We start with a 119-residue nanobody that has no settled place on its target, the ribonuclease P protein component from the Patescibacteria group (possibly a single domain of it). Every structure here is computed, and every effect on binding is a model's judgment of the interface rather than a measurement.

The target sequence: MLAKNNRLRLKKEYDQVFKKGQRYSSPFFNLVIHHLVDSKNRFGIIISTNISKKATVRNLLKRRIRAIIKKHLSEFKDGFDIVIIAKISSVLLSYSELEQELVSLFYKSHILKNKE

The starting nanobody: QVKLEESGGGLVQAGRSLRLSCAASEHTGELAYMGWFRQAPGKERESVAVISLDGSSISYADSVKGRFTISRDNAKKTLYLQMNSLKPEDTAVYYCAARESGGESTGSWGQGTQVTVSS

Modelled complex:
């Protein structure tokens, strides 16, 4: 489970990311990233009812995204608030495909440490 | 494991229409979601459209919104993509994708059908 101190929790925190953050996109996700000074990375995950009206489907997708974030947590640069917005196409992905697409998007958005 | 077979691709002039079909077989559960993806030469694979089992959740890529219509016939286990007002940039291999309810399947993609739109 992704730790509480690595989660965006307040509406105001989300609003600041949307207001000030840089936006990145892929066929499966939108990503909004706001750079902060001297803070732990915090992640927010948005999965709207447009993706599925079934809460069980939305909750499963959210759990998978959190597990992927936790798995890669040491690979991130520090100091970011990150909002991940799922597109409906993400429900077509297996867990391994979901991981591959998310990590690729994190890399393209410059929040991962260098691979070497 | 679900098998997916696309058909209906071909060469078509810009501004014309084409209808893709994808037949699903050999699945044990319901297909909770089905969708179309495409990949043009030298470009990344992109989502085109996705539809839920009951049709209540439908999503389109911005690039095709208003021109393409996804639908499914659950009795025939078939997914459709009606592509109107085709443009040369719609040229790609189109893939059908499906996901069974409650499961993961790494082989739930079709082999693809080529769509080529000439100016």
């Amino acid at each position: 489970m992704l730790a509480k101190n690595n989660r965006l929790r307040l509406k105001k925190e989300y609003d600041q990311v949307f207001k000030k953050g840089q936006r990145y996109s892929s066929p499966f996700f939108n990503l909004v990233i706001h750079h902060l000074v001297d803070s732990k990375n915090r992640f927010g995950i948005i999965i709207s009812t447009n993706i599925s009206k079934k809460a069980t489907v939305r909750n499963l997708l959210k759990r998978r995204i959190r597990a992927i974030i936790k798995k890669h947590l040491s690979e991130f640069k520090d100091g970011f608030d990150i909002v991940i917005i799922a597109k409906i196409s993400s429900v077509l992905l297996s867990y391994s495909e979901l991981e591959q697409e998310l990590v690729s998007l994190f890399y393209k958005s410059h929040i991962l440490k260098n691979k070497e | 494991q679900v098998k997916l077979e696309e058909s209906g691709g071909g060469l078509v002039q810009a501004g014309r229409s084409l209808r893709l079909s994808c037949a699903a077989s050999e699945h044990t559960g319901e297909l909770a979601y089905m969708g179309w993806f495409r990949q043009a030469p030298g470009k990344e694979r992109e989502s085109v459209a996705v539809i839920s089992l009951d049709g209540s959740s439908i999503s389109y890529a911005d690039s095709v919104k208003g021109r393409f219509t996804i639908s499914r016939d659950n009795a025939k286990k078939t997914l459709y993509l009606q592509m109107n007002s085709l443009k040369p940039e719609d040229t790609a291999v189109y893939y059908c994708a499906a996901r069974e309810s409650g499961g993961e399947s790494t082989g739930s993609w079709g082999q693809g059908t080529q769509v080529t739109v000439s100016s």

Numbering is sequential along each chain, not an antibody scheme. Residues are the nanobody's unless marked as the target's. Each step modifies the best design so far, the reference, and is compared with it.

We begin with G35->S in CDR1 and T106->S in CDR3, which give a poorer predicted binder. Neither version docks convincingly, so contacts cannot tell us what the two serines cost. The starting design remains the reference.

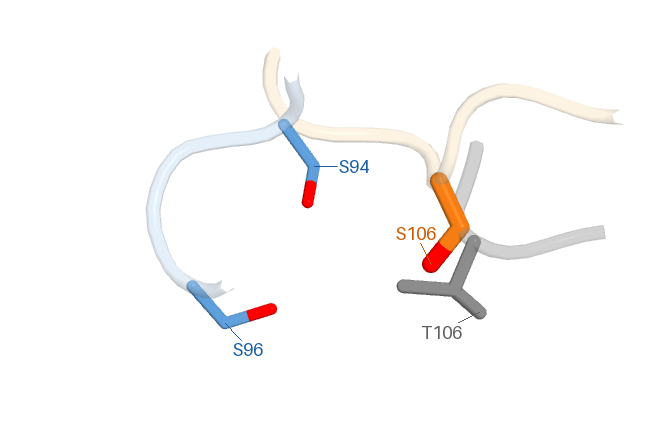
T106->S near target S94 and S96, with the old side chain gray, the new one orange and target residues blue. Throughout, dashed lines are the polar contacts of just the one model drawn; some don't hold up in repeat predictions, and the text doesn't count them.

Next come G29->V in CDR1 and E104->R in CDR3. The predicted effect is positive, and this becomes the reference. The nanobody now finds a pose, yet neither the branched valine nor the oppositely charged arginine holds a consistent contact, so the gain has no direct explanation.

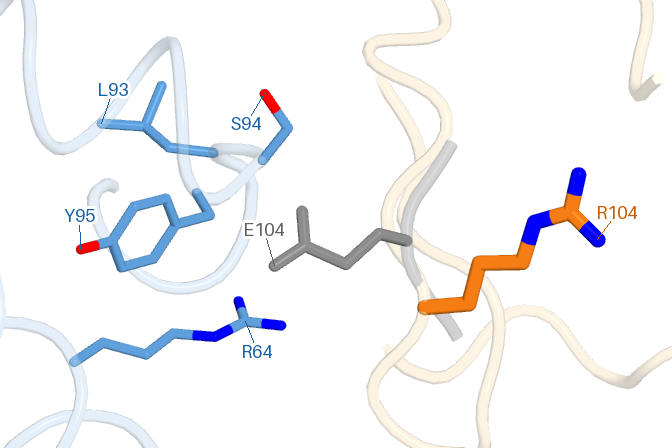
E104->R beside target R64, L93, S94 and Y95.

With G102->R, R104->E and S105->G, all in CDR3, predicted binding is essentially unchanged. S105 only grazed target S94, and none of the new residues engages the target reliably. Charge at 102 and 104 seems to matter little in this pose. We keep the reference.

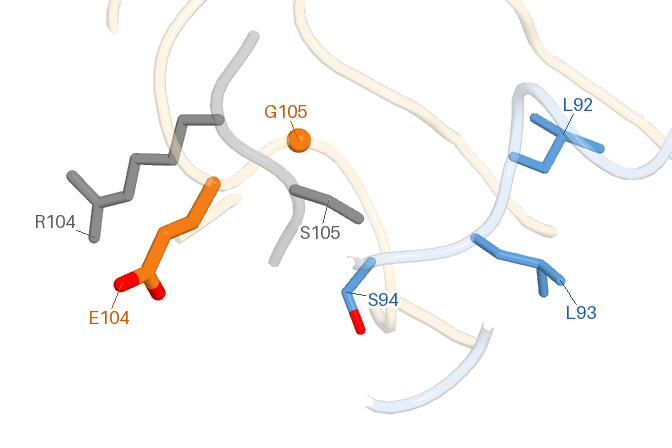
R104->E and S105->G beside target L92, L93 and S94.

Now take R99->Y and G103->Q in CDR3. The variant underperforms badly in silico. R99 lay against target L92 and hydrogen-bonded to the backbone of target V91, though uncomfortably near the positive target R64. The backbone of G103 bonded to that same arginine. With both replaced, the pose dissolves, and we drop the pair.

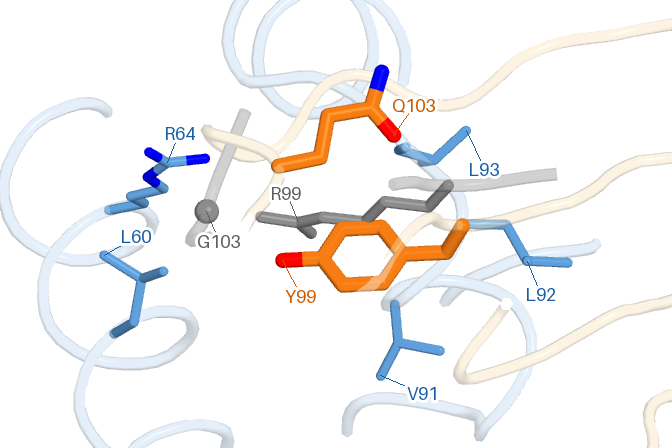
R99->Y and G103->Q with target L60, R64, V91, L92 and L93.

At the same positions, R99->V and G103->P also make a much poorer predicted binder, and are discarded. Again no reliable pose remains. Valine cannot supply arginine's side-chain hydrogen bond, and proline restricts a backbone that glycine left flexible, but we cannot separate their effects.

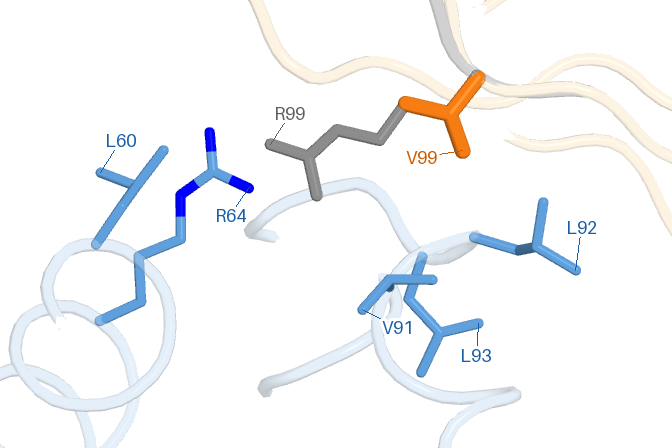
R99->V laid onto the earlier pose, near target R64, V91 and L92.

The next step combines Y33->R in CDR1 with S56->R in CDR2, and predicted binding is reduced. Y33 covered target V91 and L92 while hydrogen-bonding to target S52 and the backbone of target I51. S56 brushed target K53. Docking becomes uncertain, plausibly because we lose an aromatic ring and bring positive charge toward a lysine. The reference stands.

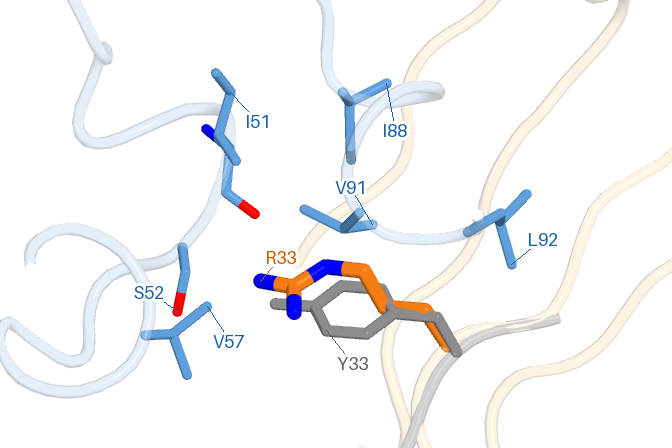
Y33->R laid onto the earlier pose, near target I51, S52, V91 and L92.

Then we have R99->A and S105->G in CDR3. This design outperforms the reference in silico and replaces it. Alanine keeps the contact with target L92, giving up a hydrogen bond but removing the like charge near target R64. G105 now pairs backbone to backbone with target V91 and L93. That glycine made no such bonds in its earlier appearance, so it may depend on its neighbors, perhaps on room left by the smaller residue 99.

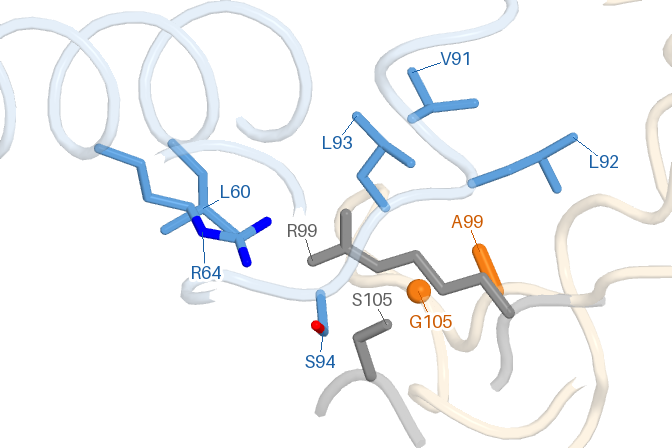
R99->A and S105->G with target R64, V91, L92 and L93.

For A99->L, G103->I and G105->P in CDR3, the predicted effect is strongly negative. Three small residues had touched target L92 and bonded to target R64, V91 and L93. Their larger replacements leave no dependable pose, suggesting that this loop cannot take so much bulk and stiffness together. None is kept.

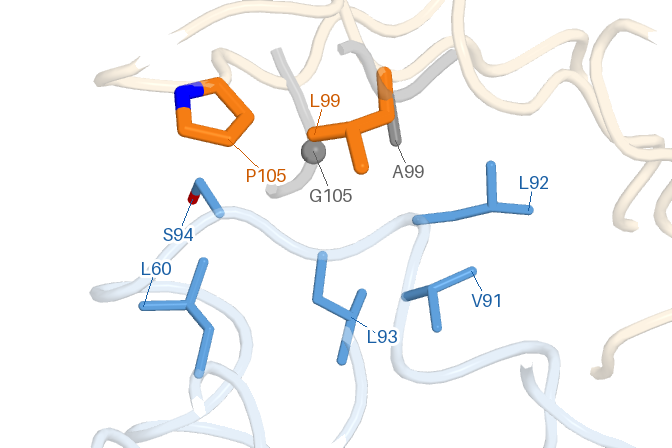
G105->P and A99->L laid onto the earlier pose, near target V91, L92 and L93.

Elsewhere in CDR3, A97->N and G107->P sharply reduce predicted binding and are set aside. Residue 97 still just skims target L92. Proline presses more closely on target S94 and E97, and Y33 gains contact with target L92. But G105 loses its backbone bonds, and R104 leaves target L60. The added contact apparently cannot repay that disruption.

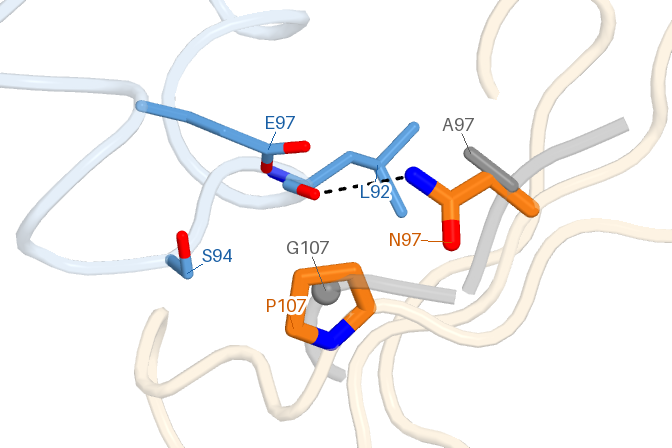
G107->P and A97->N with target L92, S94 and E97.

Consider V50->P in CDR2 with G102->H and G105->P in CDR3. The result is a poorer predicted binder, so the reference holds. P50 retains target I88 and S89 but lets go of target L92, while H102 remains peripheral. P105 rests against target L93 and S94 without glycine's backbone bonds; proline has no amide hydrogen to donate. S57 gains a bond to target N50, but S59, A99 and G103 all lose contacts.

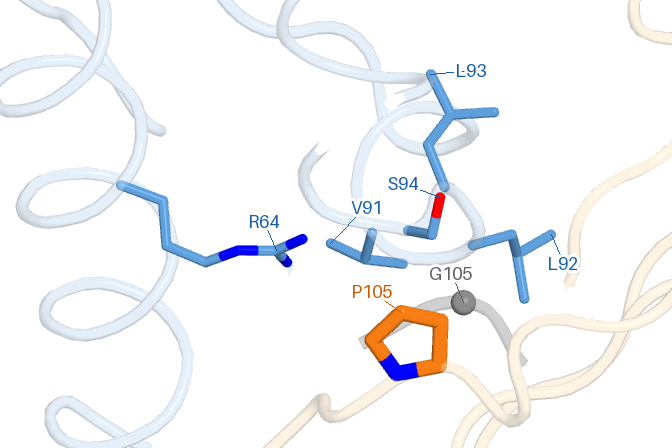
G105->P with target R64, V91, L92, L93 and S94.

A98->V and R104->Y, both in CDR3, leave predicted binding about level. Valine hardly reaches target L92, just like alanine. Tyrosine stays against target R64 but misses target L60, which suggests that this contact is dispensable. The reference is unchanged.

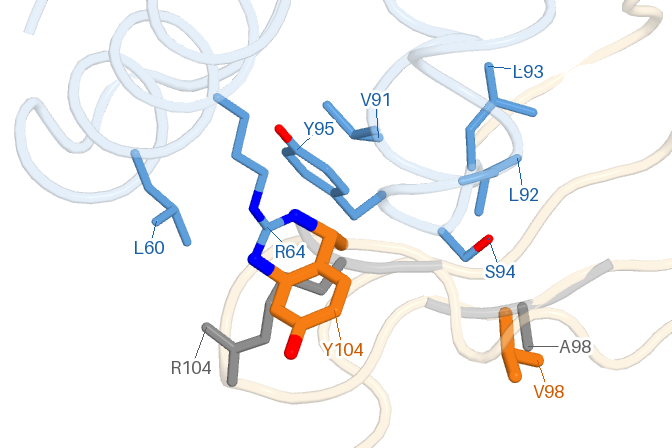
R104->Y and A98->V with target L60, R64, L92 and L93.

With R104->M and G105->H in CDR3, the design underperforms in silico. Methionine keeps target R64 and trades target L60 for target L93. Histidine leans on target L92 and L93, but the backbone pairing is gone. Since 104 has tolerated other changes, 105 is the likelier cause. We keep neither.

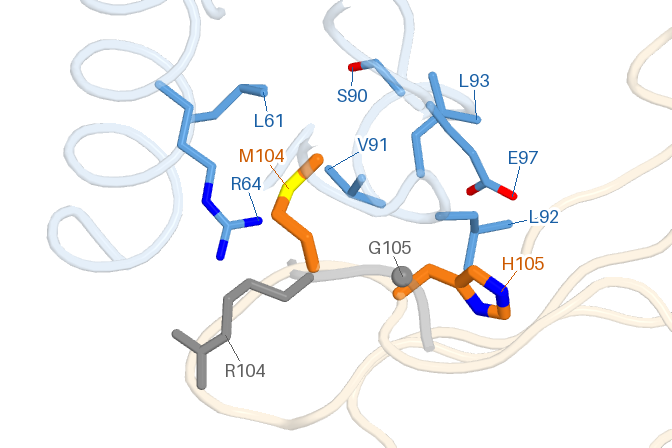
R104->M and G105->H with target R64, V91, L92 and L93.

Staying in CDR3, G102->R, G103->P and G107->S have a negative predicted effect and are not retained. R102 finds no lasting partner, while P103 preserves the backbone bond to target R64. S107 touches target L93 and hydrogen-bonds to target E97 and the backbone of target L92 and S94. However, the nanobody shifts, R104 leaves target L60, and G105 again loses its pairing. New hydrogen bonds need not add up to a gain.

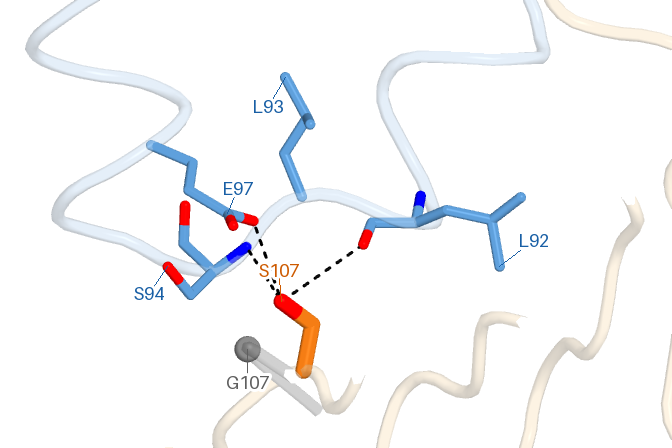
G107->S with target L92, L93, S94 and E97.

M34->L in CDR1 and G105->F in CDR3 yield a far poorer predicted binder. M34 had only a glancing contact with target L92, whereas G105 lay backbone to backbone with the target. A phenyl ring may prevent that close approach, and the model no longer places the nanobody reliably. The reference stays.

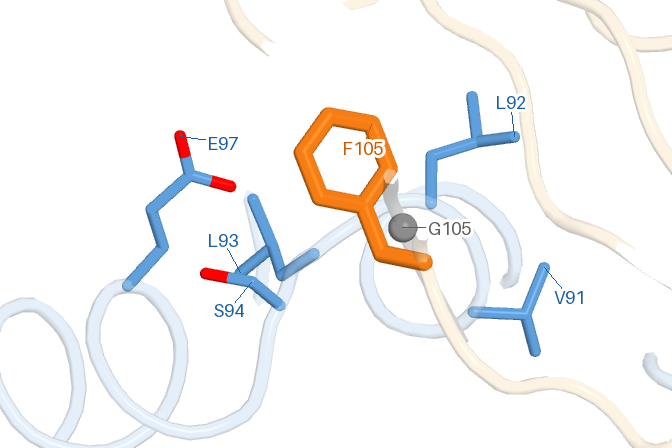
G105->F with target V91, L92, L93, S94 and E97.

After V50->I in CDR2 and R104->E in CDR3, predicted binding is much the same. Isoleucine covers target I88, S89 and L92 just as valine did. Glutamate lies against target R64 with no evident reward for its opposite charge, while the contact with target L60 and the G103 bond disappear. Neither change is adopted.

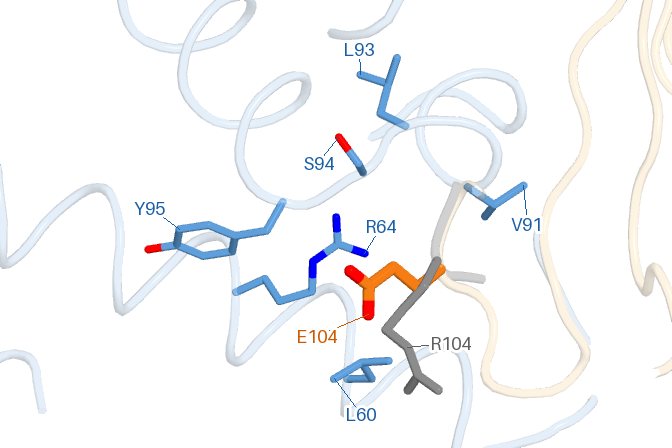
R104->E with target L60, R64, V91 and L93.

We turn to Y33->S in CDR1 and G103->D in CDR3. Predicted binding falls steeply, and both are dropped. Serine has a hydroxyl but probably lacks tyrosine's reach to the backbone of target I51, or its surface to cover target V91. Aspartate might have complemented target R64, yet no credible pose survives.

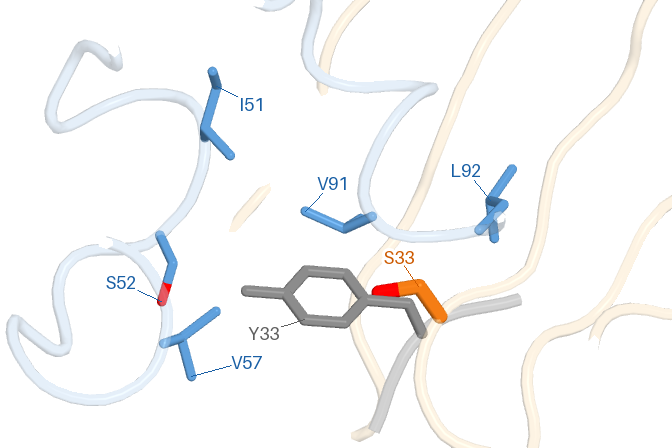
Y33->S with target I51, S52, V57, V91 and L92.

Now come G35->A in CDR1, S57->D in CDR2 and T106->I in CDR3. This is a much better predicted binder, and our new reference. Alanine's methyl turns a faint touch on target L92 into real packing. D57 replaces weak contacts with hydrogen bonds to target S52 and the backbone of target K53, in a lysine-rich loop that should suit an acid. Where threonine had no stable partner, I106 nestles against target F28 and L92 and bonds through its backbone to target E97.

The pose shifts too. Y33 gains target L92, framework E44 bonds to target S25, and framework S47 meets target I88. Meanwhile F37 leaves target L92, G103 loses its bond to target R64, and R104 leaves target L60. No single change can claim the credit.

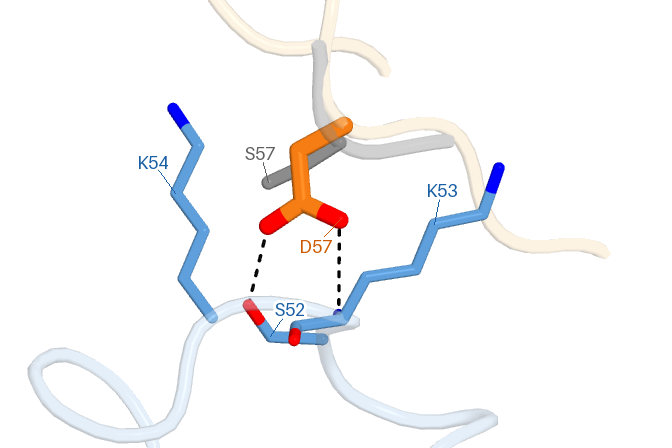
S57->D with target S52, K53 and K54, the old binder laid onto the new pose.

With S59->E in CDR2 and I106->V in CDR3, the variant underperforms by a wide margin in silico. Glutamate forms a salt bridge with target K53 and still touches target I88, but forfeits serine's hydrogen bonds to the backbone of target N50 and I51. Valine, one carbon shorter, keeps target L92 and E97 but misses target F28. Either loss could outweigh the salt bridge, and we keep the reference.

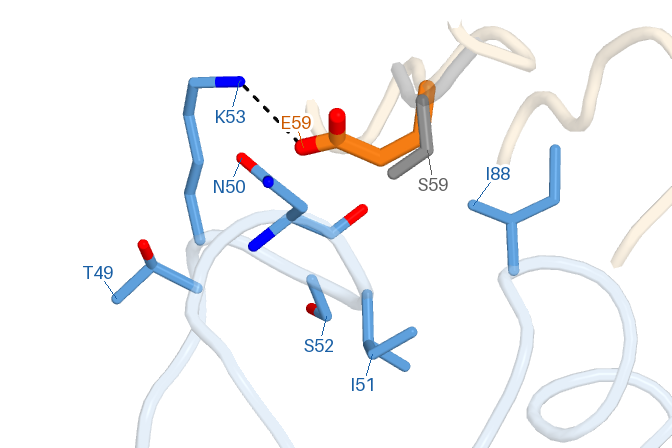
S59->E with target N50, I51, K53 and I88.

The best design overall therefore carries G29->V, G35->A, S57->D, R99->A, E104->R, S105->G and T106->I. It is a far better predicted binder than the start, with a confidently modelled interface.

Its sequence: QVKLEESGGGLVQAGRSLRLSCAASEHTVELAYMAWFRQAPGKERESVAVISLDGSDISYADSVKGRFTISRDNAKKTLYLQMNSLKPEDTAVYYCAAAESGGRGIGSWGQGTQVTVSS

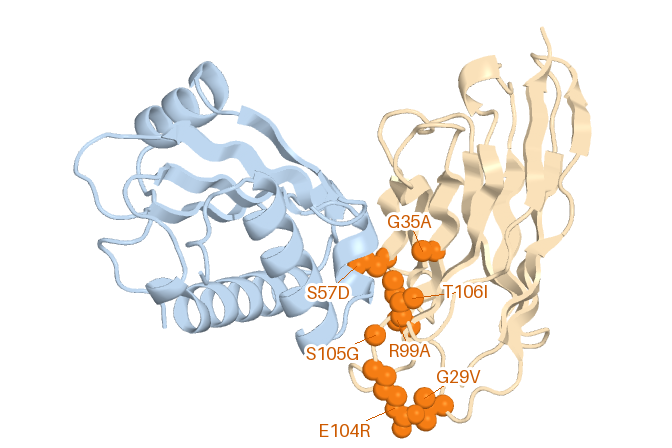
The whole final complex, target pale blue and binder pale orange, with side chains that differ from the start as orange spheres.

So what does this target want? The predictions favor a close hydrophobic fit around its helical residues I88, V91 and especially L92. That comes from aromatic Y33, small A35 and A99, a branched aliphatic residue at 50, and I106, long enough to reach target F28. The framework extends the surface: F37 meets target P27 and F28, while E44 and S47 hydrogen-bond to target S25 and S89, respectively.

Along target N50 to K54, the predictions favor short polar side chains: S56 for target K54, D57 for target S52 and K53, and S59 for the backbone of target N50 and I51. Framework K65 adds a bond to target N50.

In CDR3 they favor glycine at 103, 105 and 107, though that evidence comes from combined changes made before the pose settled into its final form; 104 was tolerant. What they disfavor is bulk or proline at those glycines, removing the ring at 33, and trading backbone hydrogen bonds or snug hydrophobic contact for an attractive-looking charge pair.